# Side-chain edits in a minibinder against a Clostridium MarR family regulator

The target was a MarR family winged helix-turn-helix transcriptional regulator from Clostridium.

Target sequence: MRKIYSKEDQELYDELRRMMKGHFRKSRAVLEKYNLYAGQPPLLFLLMKEEGRRQKDIAKALNIQAATVTVTVKRLEKAGFVEKREDEKDKRISRLYLTDQGRDACINVREAMDNINMKAFNVLTEDEKIVFRNLTKKINNCAENEK

Starting binder sequence: MSEERKELYRELKRAFGDNINRLQNEVERMKREGASEEEIEEVKEERDEEQLMLMPVLLGLWDEDDEDVFDQ

Predicted starting complex, target first:
């Protein structure tokens, strides 16, 4: 059984969906330019903040399954963005570090992402930003109360 | 960044991580059950979108120099 929405509500939903898909498309294009996939930047940013983490500590910090981190690390290592080093005190422990290429990728992706986000709202006046924020808060408060 | 905003960002980080884990589990289940490549790719794309949403949250928390966020 198919739900029928008002034309106005359907158009609002379509615009929101279009806005988010546009954001994702731009973000993917940035990542492709630097030979990265969607799951890789969070790990790189974590290492940029503090290198030398173990994979299990990365999984905990990102709240992401260890198996997913293992696959991501393997791909990043093969691509030359990260490297493993033995712990000085316990050589059975591997710790992850950024390569120079990995650090450059972090900086470039961060700058490109900041530019995308800045441009997203630059076409709005300050009054329009206030209205938009209040409207989105109103919608979000309604959704939270339905839990 | 105010404490209220930091709390929001910590909640978002947790929520996106939970969503990523859920979607990855679904991909693995679909592979075991023999779902089509097209069906699996749709779920992977949703997972990737959650990961793209996580990225600016981490950058926002990082700019606040709040090391506790990465350890929690």
């Amino acid at each position: 059984m198919r739900k029928i929405y008002s034309k106005e509500d359907q158009e609002l939903y379509d615009e929101l969906r279009r806005m988010m898909k546009g954001h994702f498309r731009k973000s993917r294009a940035v990542l492709e330019k630097y030979n990265l996939y969607a799951g890789q930047p969070p790990l790189l940013f974590l290492l940029m903040k503090e290198e030398g983490r173990r994979q299990k500590d990365i999984a905990k910090a990102l709240n992401i399954q260890a198996a997913t981190v293992t696959v991501t690390v393997k791909r990043l290592e093969k691509a030359g963005f990260v490297e493993k080093r033995e712990d000085e005190k316990d050589k059975r422990i591997s710790r992850l570090y950024l390569t120079d290429q990995g650090r450059d990728a972090c900086i470039n992706v961060r700058e490109a992402m900041d530019n995308i986000n800045m441009k997203a709202f630059n076409v709005l006046t300050e009054d329009e930003k206030i209205v938009f924020r209040n409207l989105t808060k109103k919608i979000n408060n309604c959704a939270e109360n339905e839990k | 960044m105010s404490e209220e905003r930091k709390e929001l960002y910590r909640e978002l980080k947790r929520a996106f991580g939970d969503n990523i884990n859920r979607l990855q589990n679904e991909v693995e289940r679909m592979k075991r059950e023999g779902a089509s490549e097209e069906e699996i790719e749709e779920v992977k794309e949703e997972r990737d979108e959650e990961q793209l949403m996580l990225m600016p949250v981490l950058l926002g928390l990082w700019d606040e120099d709040d090391e506790d966020v990465f350890d929690q």

All structures and binding effects were predicted computationally, and none was measured.

## Lys13→Arg + Arg14→Lys + Asp63→Asn + Glu67→Met

Swapped into the starting design, these edits greatly boosted predicted binding. Glu67 had only grazed target Lys49, whereas methionine lay against it and the hydrophobic Phe45 and Leu46. Binder Asn63 traded a salt bridge with target Arg110 for hydrogen bonds to both Arg110 and Asp114. Arg13 kept the hydrogen bond to target Ala61's backbone and added contact with target Leu62 and Asn63, while Lys14 preserved its backbone bond to the latter. No edit could be credited alone, and all were carried forward as the parent, the best design so far.

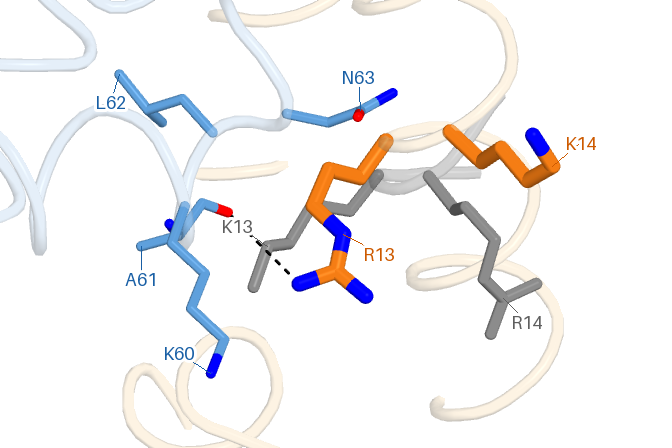
Lys13→Arg + Arg14→Lys near target Lys60, Ala61, Leu62 and Asn63, with old side chains gray, new ones orange and target residues blue. These views use one predicted model apiece and draw its polar contacts as dashes; only those that persist from model to model count as bonds in the text.

## Asp48→Glu + Leu54→Ile + Leu58→Ile + Asp71→Glu

In silico, this variant's affinity declined sharply relative to the parent. Glu48 gained a salt bridge with target Arg28, and Glu71 kept one with target Arg53. However, Ile54 lost target Pro42, and Ile58 exchanged target Leu62 for Phe45. Branching nearer the backbone may have fitted this hydrophobic patch poorly.

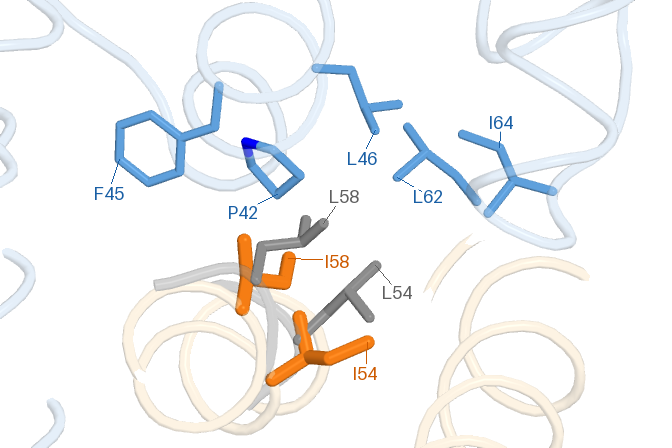
Leu54→Ile + Leu58→Ile near target Pro42, Phe45, Leu46, Leu62 and Ile64.

## Arg13→Glu + Met67→Val

Following these edits, predicted binding was much reduced. Glu13 lost the hydrogen bond to target Ala61, as expected of a carboxylate that cannot donate to a backbone carbonyl. Val67, apparently too short, left target Phe45, Leu46 and Lys49.

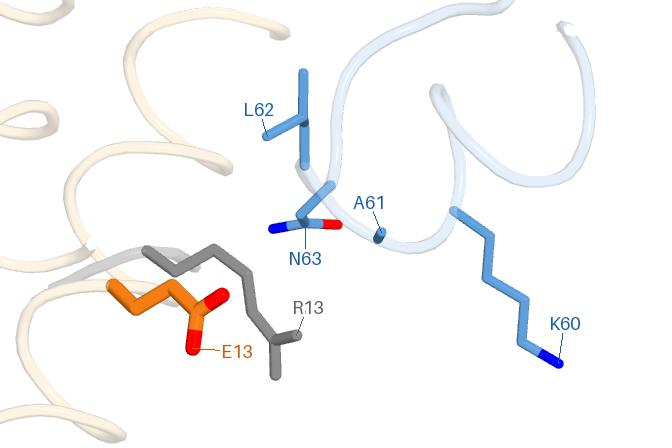
Arg13→Glu near target Lys60, Ala61, Leu62 and Asn63.

## Asn21→Ser + Met53→Phe

Against the parent, this pair was at a large disadvantage in modelled binding. No reliable complex emerged, so the cause was uncertain. Asn21 had hydrogen-bonded to the backbone of target Asn63 and Gln65, which serine might not reach, and flexible Met53 had rested on target Met20 and Phe24.

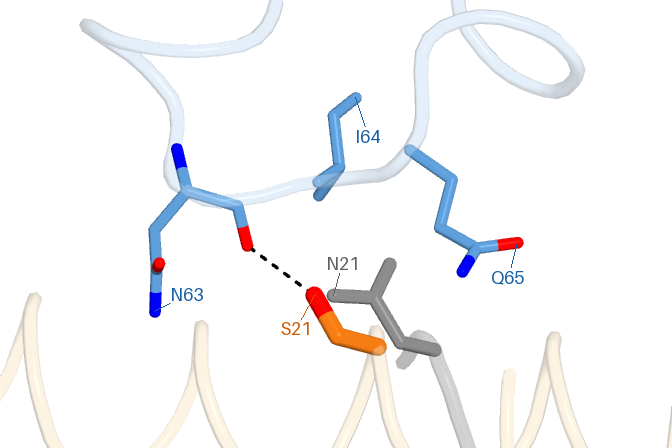
Asn21→Ser near target Asn63, Ile64 and Gln65.

## Asp48→Glu + Leu52→Arg

With these edits to the binder, the predicted outcome was a steep decline. The binder could not be placed with confidence. Asp48 had touched target Ala38, and Leu52 had nestled among target Phe24, Arg28 and Ala38. Arginine plausibly brought an unwelcome positive charge beside Arg28.

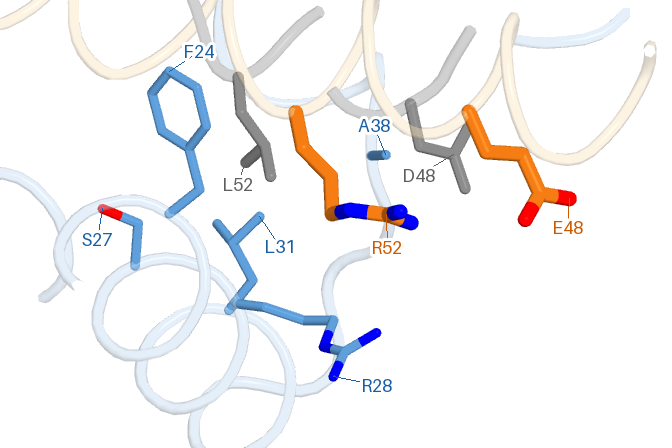
Asp48→Glu + Leu52→Arg near target Phe24, Ser27, Arg28, Leu31 and Ala38.

## Arg13→Ile + Asn25→Gln + Met53→Trp + Leu54→Ile

Introduced into the parent, these edits severely impaired predicted binding. Ile13 touched target Leu62 but lost the bond to Ala61, and the longer Gln25 no longer bonded to target Gln65. Trp53 retained target Met20 and Phe24, and Ile54 this time retained Pro42, making the lost hydrogen bonds the more visible explanation.

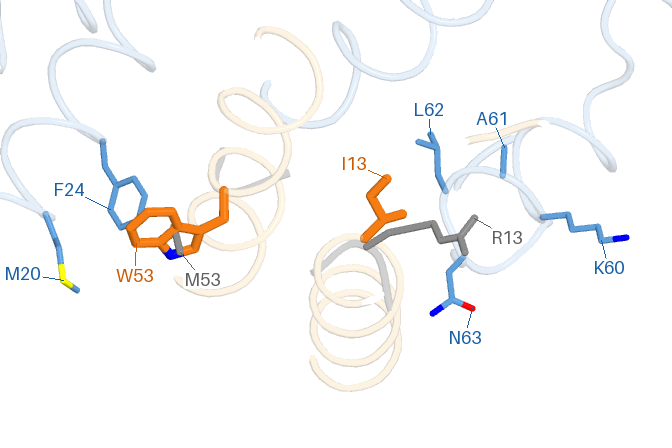
Arg13→Ile + Met53→Trp near target Met20, Phe24 and Lys60 to Asn63.

## Arg13→Trp + Asn21→His

The variant's computed affinity fell far below the parent's. Its binding mode was unresolved. Both original residues had hydrogen-bonded to the target backbone between Ala61 and Gln65, and rigid rings may have been unable to reproduce that geometry.

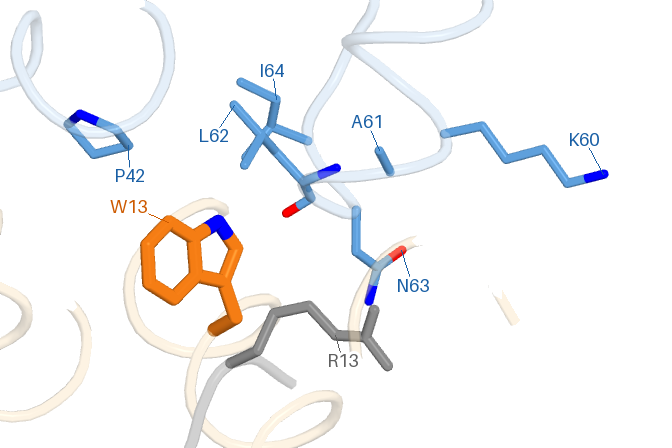
Arg13→Trp near target Pro42 and Lys60 to Ile64.

## Trp62→Phe + Asn63→Asp

After these edits, modelled binding was considerably weaker. Tryptophan had spanned target Phe45, Met48, Cys106 and Arg110; the smaller phenylalanine kept only Phe45 of these, while engaging Leu46 and Lys49. Binder Asp63 regained the salt bridge to target Arg110 but lost the bond to Asp114, whose like charge may have repelled it.

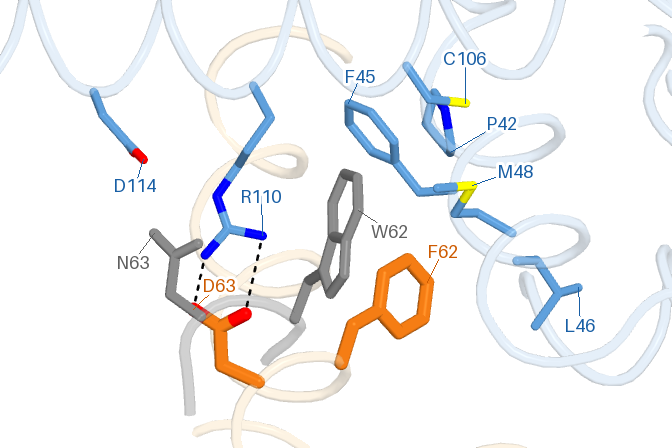
Trp62→Phe + Asn63→Asp near target Phe45, Leu46, Met48, Cys106, Arg110 and Asp114.

## Glu49→Trp + Met67→Ser

In predicted binding, the advantage went heavily to the parent. Trp49 lay against target Met20 and Phe24 but surrendered the salt bridge to Lys21. Small, polar Ser67 abandoned the patch around target Phe45, and binder Arg13 also lost its contacts.

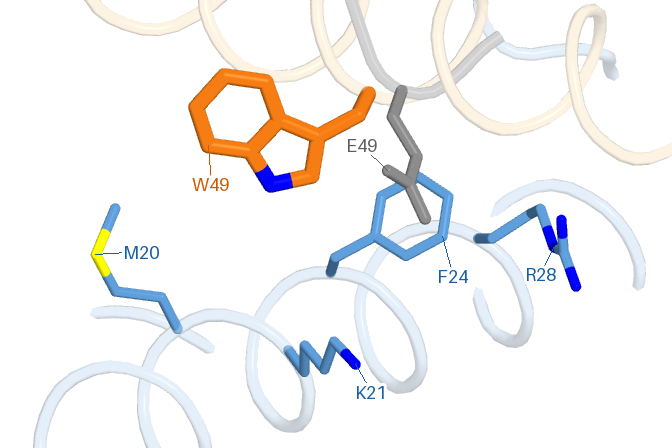
Glu49→Trp near target Met20, Lys21, Phe24 and Arg28.

## Gln51→His + Pro56→Gln

These edits brought a predicted improvement in binding. His51 touched target Ala38 and Gly39, as glutamine had. Pro56 had made no lasting contact, whereas Gln56 reached target His23 and hydrogen-bonded to Asn117. Removing proline may also have regularized the second helix, where Leu52, Leu54 and Met55 gained contacts. This variant became the parent.

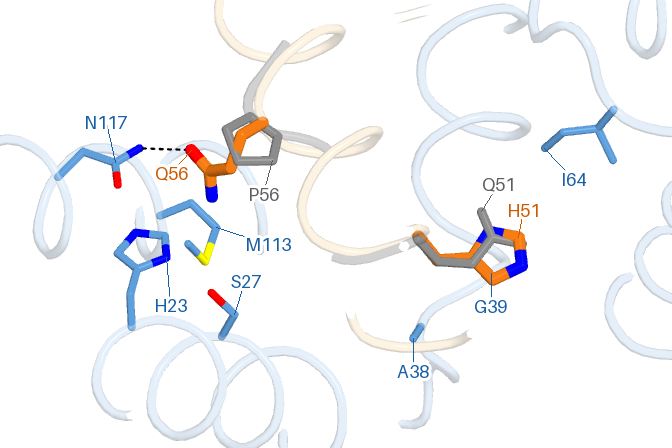
Gln51→His + Pro56→Gln near target His23, Ser27, Ala38, Gly39 and Asn117.

## His51→Gln + Phe70→Leu

Placed in the parent, this pair strengthened predicted binding. The restored Gln51 still met target Ala38 and Gly39. Phe70 had rested on target Ala61, while Leu70 only brushed Ala61 and Leu46. The contacts did not explain the gain. Both edits were carried forward.

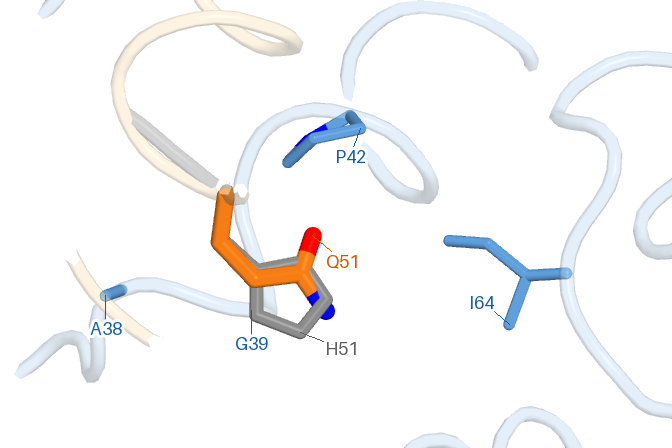
His51→Gln near target Ala38, Gly39, Pro42 and Ile64.

## Gln56→Pro + Leu58→Met

In silico, affinity dropped far below that of the parent. Met58 preserved leucine's contacts with target Pro42, Phe45, Leu46 and Leu62. Proline, however, lost the bond to target Asn117, and binder Leu52 and Met55 gave up their recently gained contacts. This pointed to position 56 without isolating it.

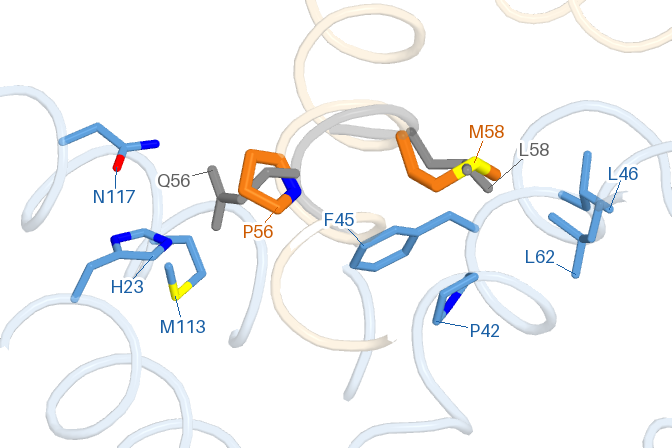
Gln56→Pro + Leu58→Met near target His23, Pro42, Phe45, Leu46, Leu62 and Asn117.

## Met67→Asn + Asp68→Trp

Following these edits, predicted binding was reduced. Polar Asn67 withdrew from target Phe45, Leu46 and Lys49. Asp68 had scarcely reached Lys49, whereas tryptophan covered it and Leu46, perhaps compensating in part for the missing methionine.

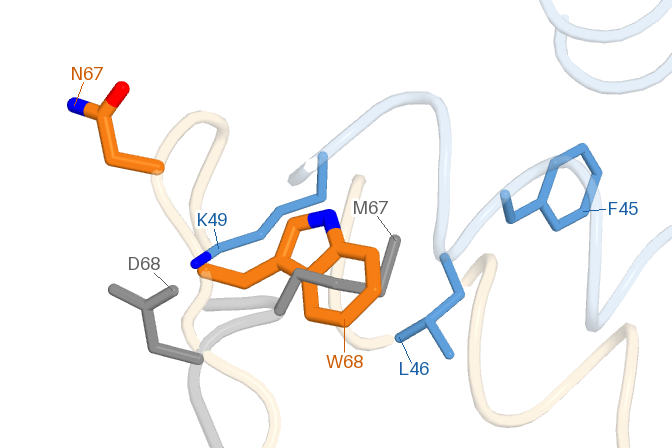
Met67→Asn + Asp68→Trp near target Phe45, Leu46 and Lys49, with the old binder laid onto the new pose.

## Lys14→Arg + Asn25→Asp + Gln56→Lys + Asn63→Asp

The parent held a wide advantage over this variant in computed binding. No dependable arrangement of the chains was found. Besides exchanging basic residues at position 14, the edits put charges in place of neutral amides that had bonded to target Gln65, Asn117, Arg110 and Asp114. Those sites may have favored neutral partners.

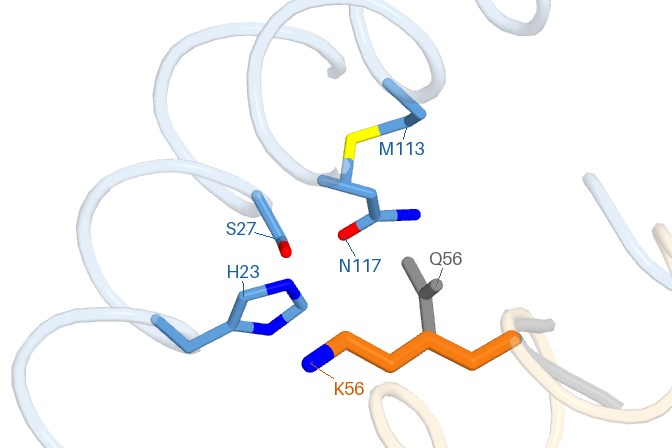
Gln56→Lys near target His23, Ser27, Met113 and Asn117, with the variant laid onto the earlier design's pose.

## Glu49→Arg + Leu70→Ile

The predicted result of these edits was a large decline in binding. The pose shifted, and neither new residue held the target, although Leu70 had contributed little before. Arg49 lost target Lys21 and Phe24, probably because charge reversal turned a salt bridge into repulsion.

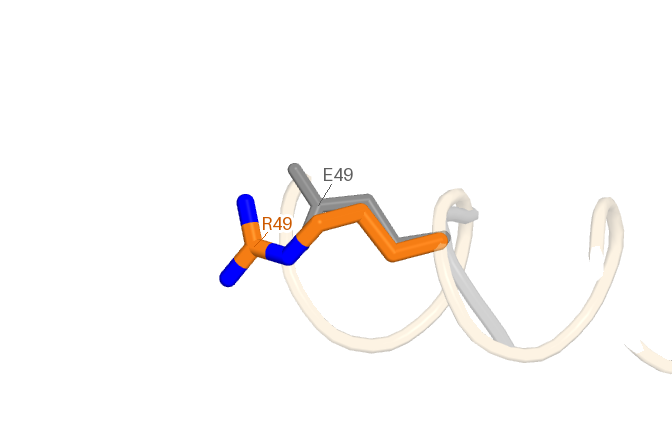
Glu49→Arg, with the old binder laid onto the new pose and no target residue near enough to draw.

## Gln56→Pro + Leu58→Met + Asn63→Lys + Asp71→Leu

Swapped into the parent, these edits strongly impaired modelled binding. Proline again lost target Asn117, and Met58 lost target Phe45. Binder Lys63 formed a salt bridge with target Asp114 but sat against the like-charged Arg110. Leu71 touched target Arg53 and Ala61, shedding both the salt bridge to Arg53 and an unfavorable proximity to Glu50.

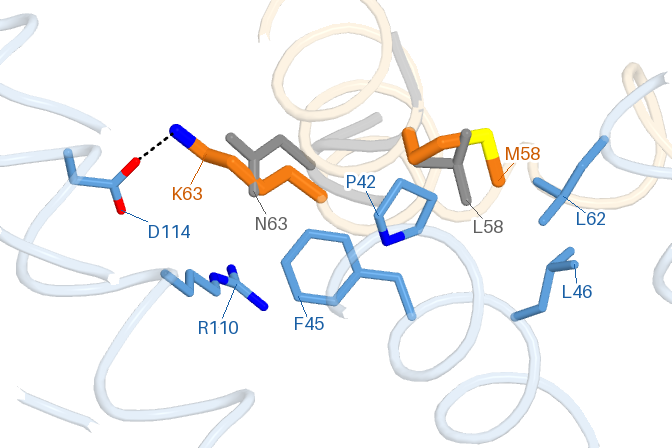
Leu58→Met + Asn63→Lys near target Pro42, Phe45, Leu46, Leu62, Arg110 and Asp114.

## Lys14→Asn + Gln51→Ile

This variant's computed affinity was about on par with the parent's. Position 14 bonded to target Asn63 through its own backbone, which probably made the side chain less important. Ile51 kept target Ala38 and Gly39 and added Pro42, without evident benefit. The parent was retained.

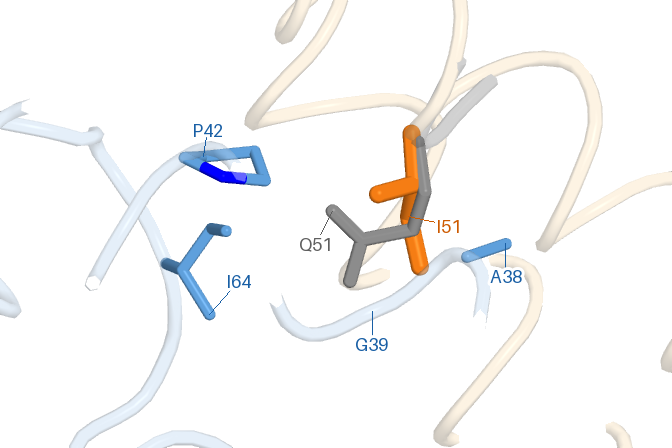
Gln51→Ile near target Ala38, Gly39, Pro42 and Ile64.

## Asn25→Tyr + Asp65→Leu

With these edits, predicted binding was weakened. Bulky Tyr25 lost the hydrogen bond to target Gln65, and uncharged Leu65 lost the salt bridge to target Lys49. Neither found a replacement contact.

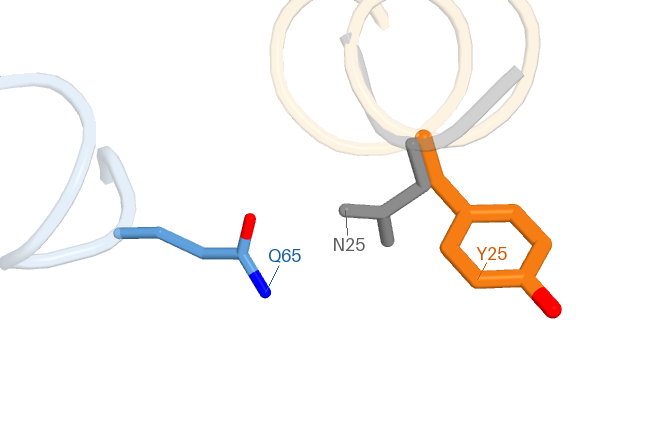
Asn25→Tyr near target Gln65.

## The final design

The best design was the one obtained with His51→Gln + Phe70→Leu. It differed from the start by Lys13→Arg + Arg14→Lys + Pro56→Gln + Asp63→Asn + Glu67→Met + Phe70→Leu, and was predicted to bind far better, with a confidently modelled interface.

Final binder sequence: MSEERKELYRELRKAFGDNINRLQNEVERMKREGASEEEIEEVKEERDEEQLMLMQVLLGLWNEDDMDVLDQ

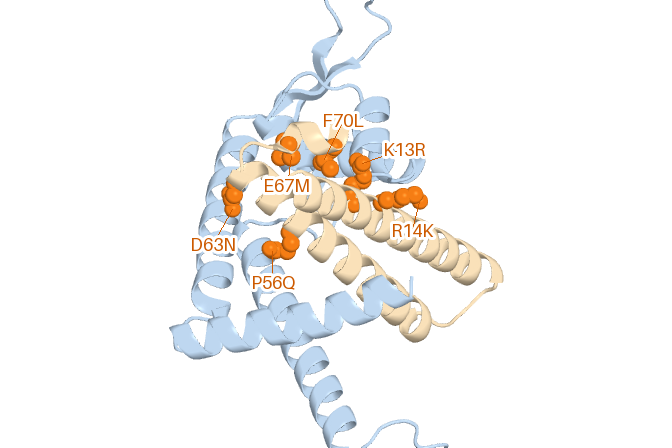
The final complex, with the target pale blue, the binder pale orange and side chains that differ from the start as orange spheres.

## What the target wants from a binder

Because edits always came in groups, these preferences remain inferences. The predictions favored a hydrophobic second helix, with binder Leu52 and Met53 on target Phe24, and Leu54, Met55, Leu58 and Leu59 over the surface around target Pro42, Phe45 and Met113. They also favored a large aromatic at binder position 62 and a long, nonpolar methionine at 67, both beside target Phe45.

Around this core, they favored precise hydrogen bonding from binder Arg13, Asn21 and Asn25 to the target's Ala61 to Gln65 segment, where the unedited Asp18 also bonded. Neutral amides were preferred at binder position 56, facing target Asn117, and at 63, between target Arg110 and Asp114. Acidic residues at binder positions 49, 65 and 71 complemented target Lys21, Lys49 and Arg53, while binder positions 14 and 51 appeared tolerant.

The predictions argued against proline at binder position 56, positive charge at 49 or 52, either charge at 63, isoleucine at 54 or 58, and short side chains at 67. Trading an established hydrogen bond or salt bridge for hydrophobic bulk was also disfavored.